A tyrosine projecting from a loop is the most distinctive residue of this site on the target, a macro domain-containing protein. Nearby lie glycine-rich loops with exposed backbone and several basic side chains. The binder was a nanobody (VHH). All structures and outcomes here were computed rather than measured, with each verdict resting on a predicted interface score.

Target sequence: MMSNEATEIFVFGSNLAGIHGAGAARFAVQQHGAIYGQGIGFQGRSYGIPTKDHKLETLPLSEIERHVEDFLEFARDHDELTFYVTPIGCGLAGYRRPQIRPMFEDMPANCRFAETWEDEE

Starting nanobody: ELQLVESGGGLVQAGGSLTVSCAASGFTLGIVTAGWSRQAPGKERELVAAIFDDGEPYYADTVKGRFTISRDNAKNTLYLQMNSLKPEDTAMYYCAADLGGSGYYDDYYKIYWGQGTQVTVSG

In the starting model, binder Thr33, Leu47, Ala50, Phe52 and Tyr58 surrounded that tyrosine, target Tyr36. Binder Asp53 formed a salt bridge with target Arg26, and the long CDR3 loop ran along target Gly21 to Ala24. Below, residues belong to the binder unless assigned to the target.

## Trial 1: position 103

The CDR3 mutation p.Gly103Ile ranked lower than the starting design. Gly103 had made a backbone hydrogen bond with target Ala24, whereas the mutant could not be placed reliably. A side chain branched so near the backbone may have disfavored the loop's conformation.

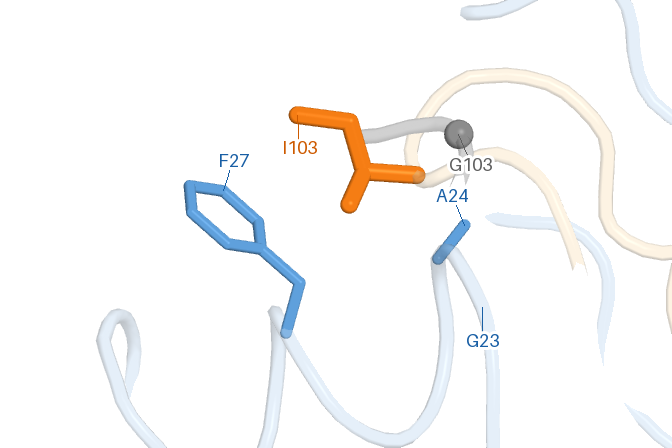
The p.Gly103Ile site, with the old residue in gray, the new in orange, and target Gly23, Ala24 and Phe27 in blue. Throughout, dashed lines are the polar contacts of just the one model drawn; the text counts only contacts that most of the models share.

## Trial 2: positions 102, 103 and 107

The combination p.Ser102Met/p.Gly103Thr/p.Asp107Thr underperformed the starting design in silico. Ser102 had lacked a steady contact, but Gly103 had hydrogen-bonded to target Ala24, and Asp107 to target Thr51. The new pose was uncertain, and the loss could not be assigned to any one mutation.

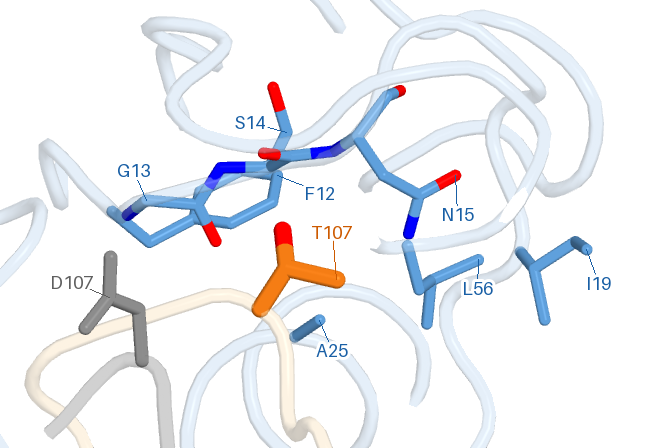
The p.Asp107Thr mutation, overlaid on the earlier pose, with target Gly13, Ser14 and Asn15.

## Trial 3: positions 33, 102 and 108

Introducing p.Thr33His/p.Ser102Gly/p.Tyr108Asp gave a predicted gain, and this design became the running best. In CDR1, His33 still lay against target Gly21 and Tyr36, but it hydrogen-bonded to that tyrosine, whereas threonine had bonded to the glycine's backbone. Gly102, like serine, had no steady partner, and Asp108 retained the contact with target Leu92. Some contacts elsewhere disappeared, including that of Ile111 with target Ile19. The histidine's new bond plausibly helped, although the three mutations were tested together.

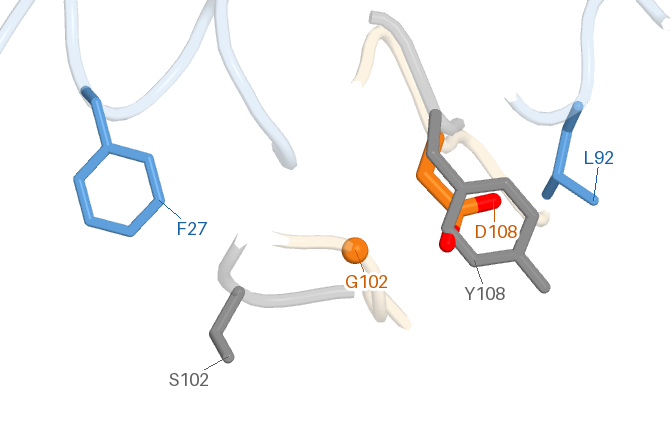
The p.Tyr108Asp and p.Ser102Gly mutations with target Phe27 and Leu92.

## Trial 4: positions 53, 107 and 109

With p.Asp53Gly/p.Asp107Leu/p.Tyr109Lys, the nanobody was far less likely to bind, by the model, than the running best. Asp53 had paired with target Arg26, Asp107 had hydrogen-bonded to target Thr51 and Gly89, and Tyr109 had rested on target Ala22 and Leu56. No dependable pose emerged, perhaps because polar and nonpolar anchors were removed at once.

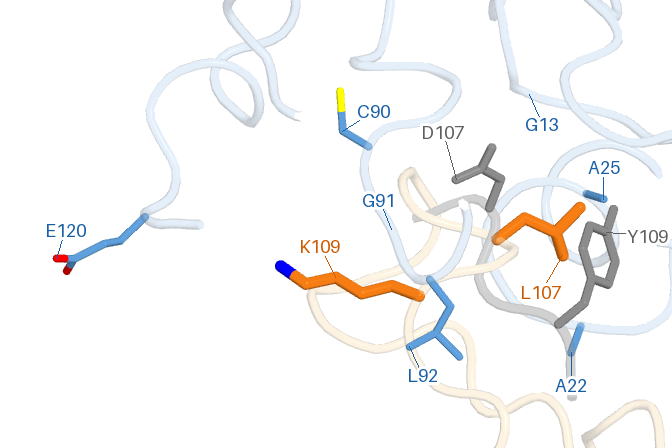
The p.Asp107Leu and p.Tyr109Lys mutations with target Gly13, Ala22, Cys90 and Leu92.

## Trial 5: positions 100, 107 and 111

The variant p.Gly100Trp/p.Asp107Asn/p.Ile111Tyr was inferior by the score. Gly100 had grazed target Ala22, and tryptophan found no lasting partner. Tyr111 kept target Leu56 and added target Ile19. Asn107 touched target Gly13 but lacked the aspartate's hydrogen bonds, a possible cause of the decline.

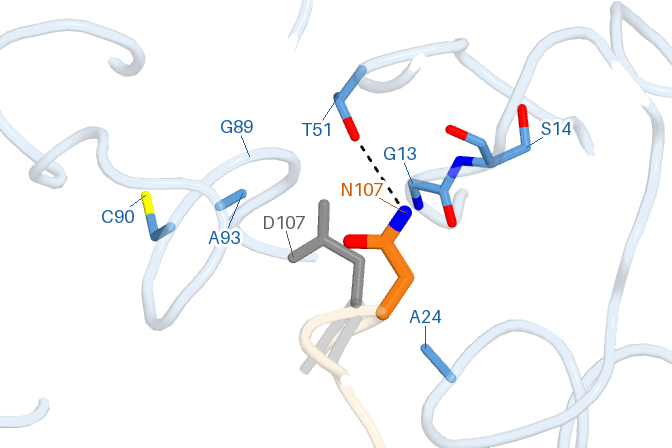
The p.Asp107Asn mutation with target Gly13, Thr51 and Gly89.

## Trial 6: position 107

On its own, p.Asp107Lys produced a large predicted loss. The aspartate had hydrogen-bonded to target Thr51 and the backbone of target Gly89, while the lysine variant had no reliable placement. This suggested a site suited to a short, negatively charged hydrogen-bond acceptor, which lysine cannot mimic.

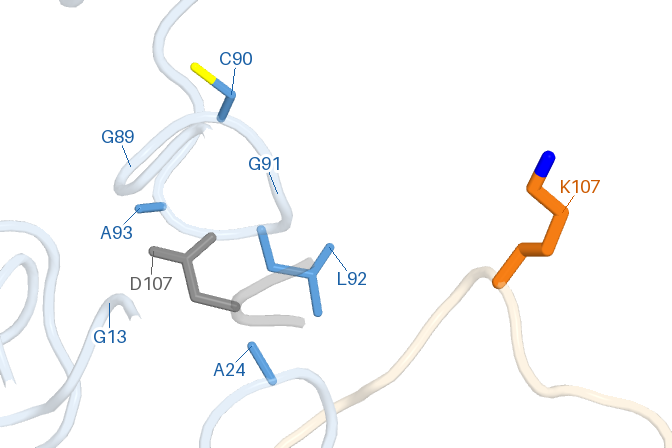
The p.Asp107Lys mutation, overlaid on the earlier pose, with target Gly13 and Gly89 to Ala93.

## Trial 7: positions 105, 107 and 109

The set p.Tyr105Phe/p.Asp107Ile/p.Tyr109Glu ranked lower than the running best. It removed the Tyr105 hydroxyl, the likely source of a hydrogen bond to target Tyr84, along with the Asp107 carboxylate. It also put a charge where Tyr109 had met the nonpolar target Ala22 and Leu56. Any of these could have mattered, and the pose was too uncertain to interpret.

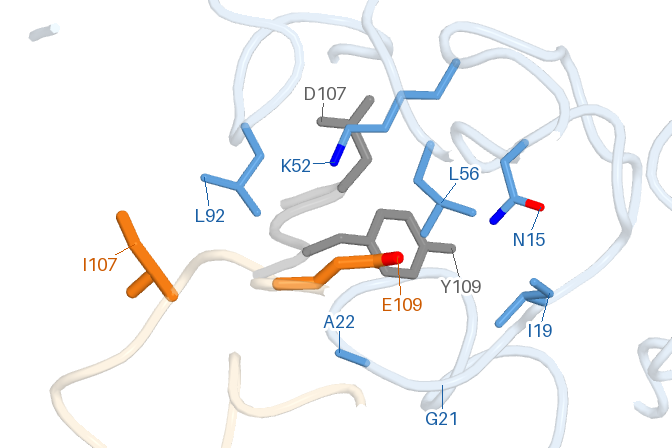
The p.Tyr109Glu and p.Asp107Ile mutations with target Ala22, Lys52, Leu56 and Leu92.

## Trial 8: tyrosine at 98

The mutation p.Asp98Tyr underperformed in silico. In the running best, Asp98 of CDR3 only brushed target Gly21 and Ala22. Tyrosine reached target Ile19, but Tyr105 lost its contact with target Thr86, so accommodating the ring may have shifted the loop.

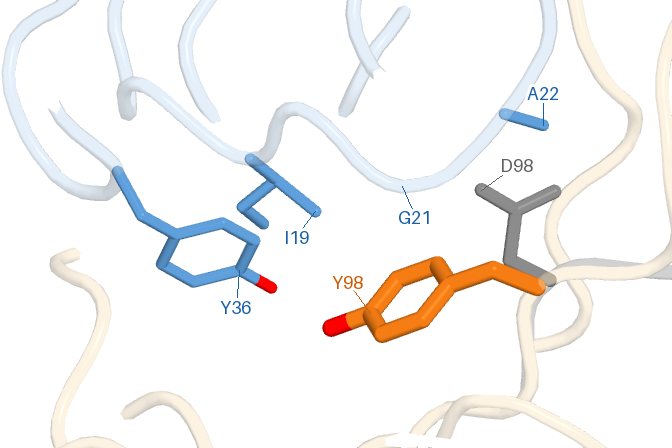
The p.Asp98Tyr mutation with target Ile19, Gly21, Ala22 and Tyr36.

## Trial 9: arginine at 98

The p.Asp98Arg variant was far inferior by the score. The aspartate's faint contacts gave way to a complex that could not be modelled with confidence. A long, charged side chain was probably hard to accommodate beside target Gly21 and Ala22, which offer no countercharge.

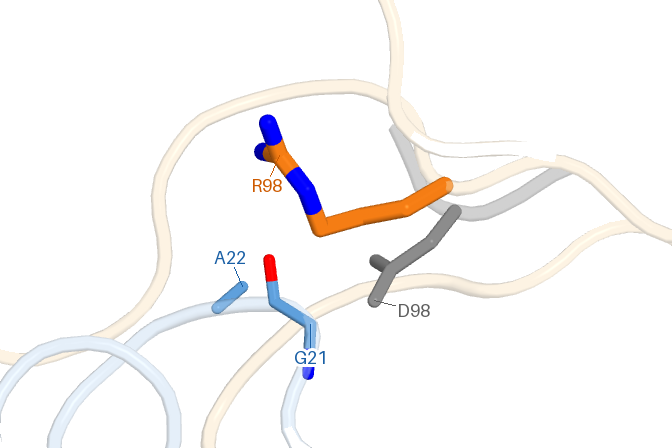
The p.Asp98Arg mutation with target Gly21 and Ala22.

## Trial 10: leucine at 98

The mutation p.Asp98Leu outperformed the running best in silico and was carried forward. Where aspartate had scarcely reached the surface, leucine settled against target Ile19, Gly21 and Ala22. Leucine can be buried without the cost of stripping water from a charge. Set beside tyrosine and arginine, it suggested a patch that preferred an aliphatic side chain of moderate size.

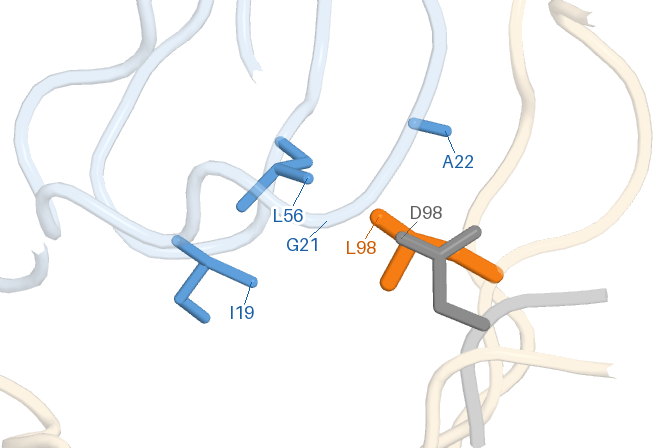
The p.Asp98Leu mutation with target Ile19, Gly21, Ala22 and Leu56.

## Trial 11: positions 33, 58 and 108

Combining p.His33Gln/p.Tyr58Gln/p.Asp108His brought a large predicted loss. His33 and Tyr58 had both contacted target Tyr36, and Asp108 had hydrogen-bonded to the backbone of target Leu92. Removing two rings from around the target tyrosine may have been costly, but there was no trustworthy pose to support that reading.

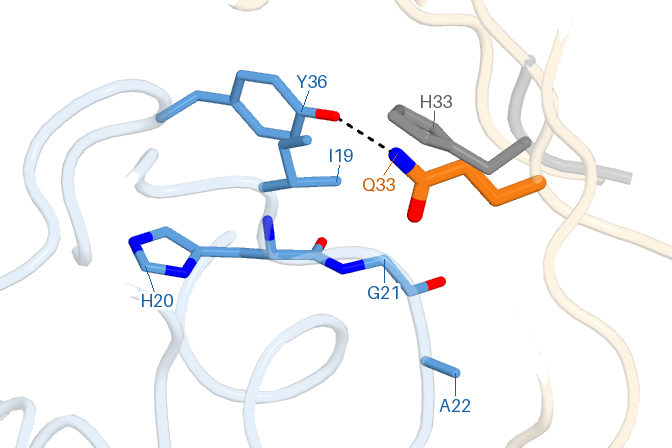
The p.His33Gln mutation with target Ile19 to Ala22 and Tyr36.

## Trial 12: position 103

With p.Gly103Tyr, the ranking was essentially unchanged, and the mutation was not kept. Glycine and tyrosine alike only skimmed target Gly23, Ala24 and Phe27. Bulk was therefore tolerated here. The earlier loss with isoleucine may have reflected its branching, or the different design in which it was tried.

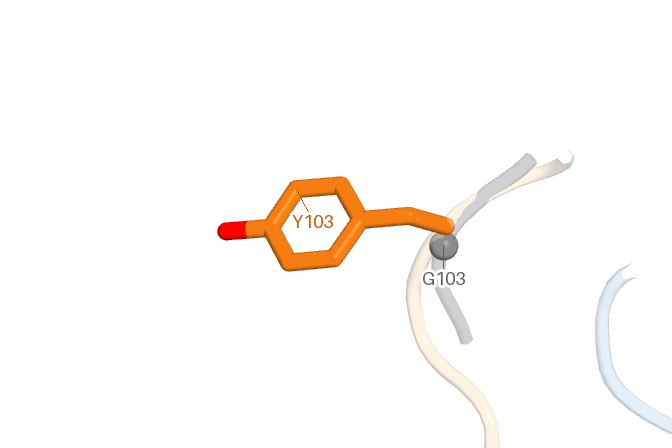
The p.Gly103Tyr mutation, with no target residue near enough to be drawn.

## Trial 13: position 111

The p.Ile111Thr design was superior by the score and became the running best. Both residues lay against target Leu56, and Asp107 lost a backbone hydrogen bond to target Lys52. Threonine held the same partner with a smaller, more polar side chain, but the contacts did not explain the gain.

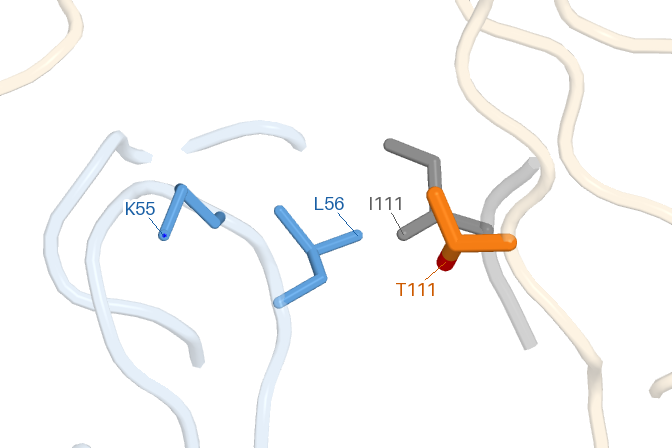
The p.Ile111Thr mutation with target Lys55 and Leu56.

## Trial 14: positions 52, 98 and 101

The variant p.Phe52Tyr/p.Leu98Phe/p.Gly101Arg ranked far lower. In CDR2, Tyr52 kept target Tyr36, reached target Arg26 and hydrogen-bonded to the backbone of target His20. Gly103 and Tyr109 also gained hydrogen bonds. However, Phe98 lost leucine's contacts with target Gly21 and Ala22, and Arg101 exchanged a backbone bond to target Gly23 for contact with target Leu92. The fit along the target's glycine-rich loop may have mattered more than the added bonds.

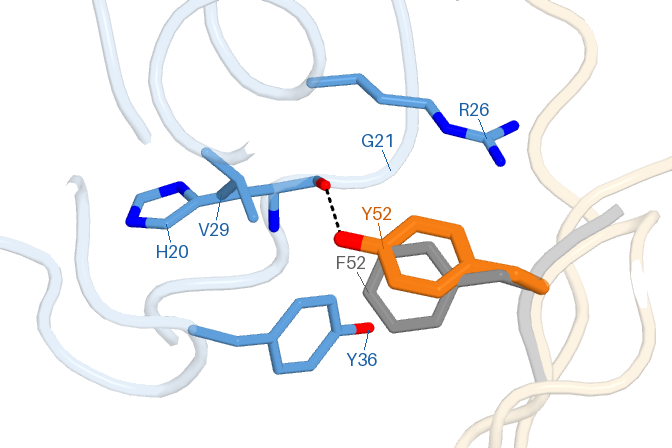
The p.Phe52Tyr mutation with target His20, Arg26 and Tyr36.

## Trial 15: position 108

The charge reversal p.Asp108Lys made binding less likely, by the model. Aspartate had rested on target Leu92, which lysine hardly reached, although Asp107 gained a hydrogen bond to the backbone of target Gly91. The long, positive side chain apparently fitted this loop less well.

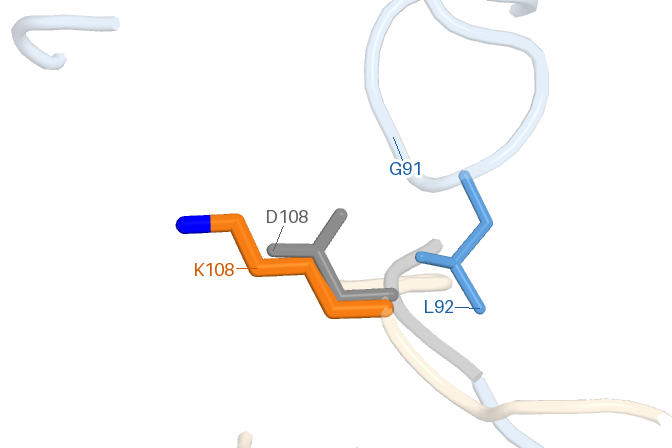
The p.Asp108Lys mutation with target Gly91 and Leu92.

## Trial 16: position 33

The mutation p.His33Gly underperformed by a wide margin in silico. Glycine lost both the packing and the hydrogen bond with target Tyr36 and kept only a glancing contact with target Gly21. Gly101 also lost its bond to target Gly23. New contacts, including a salt bridge from Asp54 to target Arg26, did not compensate, implying that the histidine ring was an important support.

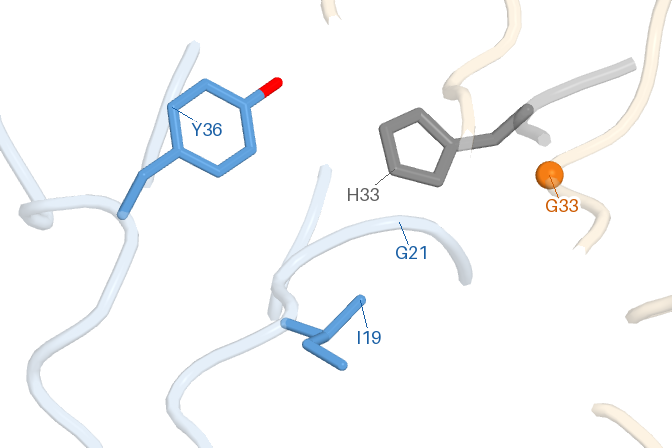
The p.His33Gly mutation with target Ile19, Gly21 and Tyr36.

## What the predictions favored

The best design came from trial 13. It carried p.Thr33His/p.Asp98Leu/p.Ser102Gly/p.Tyr108Asp/p.Ile111Thr, ranked far higher than the start and had a confidently predicted interface.

Final nanobody: ELQLVESGGGLVQAGGSLTVSCAASGFTLGIVHAGWSRQAPGKERELVAAIFDDGEPYYADTVKGRFTISRDNAKNTLYLQMNSLKPEDTAMYYCAALLGGGGYYDDDYKTYWGQGTQVTVSG

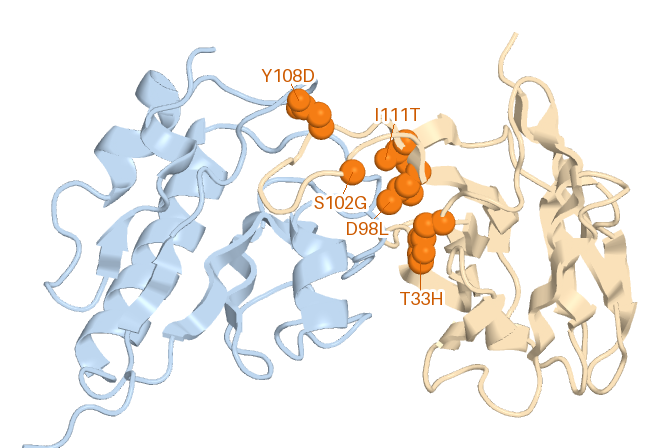
The final complex, with the target in pale blue, the binder in pale orange and side chains that differ from the start as orange spheres.

The predictions most clearly favored histidine at 33, packing against and hydrogen-bonding to target Tyr36, and leucine at 98, covering target Ile19, Gly21 and Ala22. They also favored aspartate at 107, which in the final model formed a salt bridge with target Lys52. Every variant that replaced it ranked lower, although only lysine was tested alone. Aspartate was preferred to lysine at 108, and threonine to isoleucine at 111.

The rest of the modelled interface included Leu47, Phe52 and Tyr58 around target Tyr36, Asp53 opposite target Arg26, Gly101 along target Gly23, Tyr109 on target Leu56 and Trp113 on target Lys55. None of these was mutated alone, so their individual contributions remained uncertain.

The predictions disfavored arginine or tyrosine at 98, lysine at 107 or 108, isoleucine at 103 and removal of the side chain at 33. Overall, they favored side chains that fitted closely against the target's loops over added bulk or positive charge in CDR3.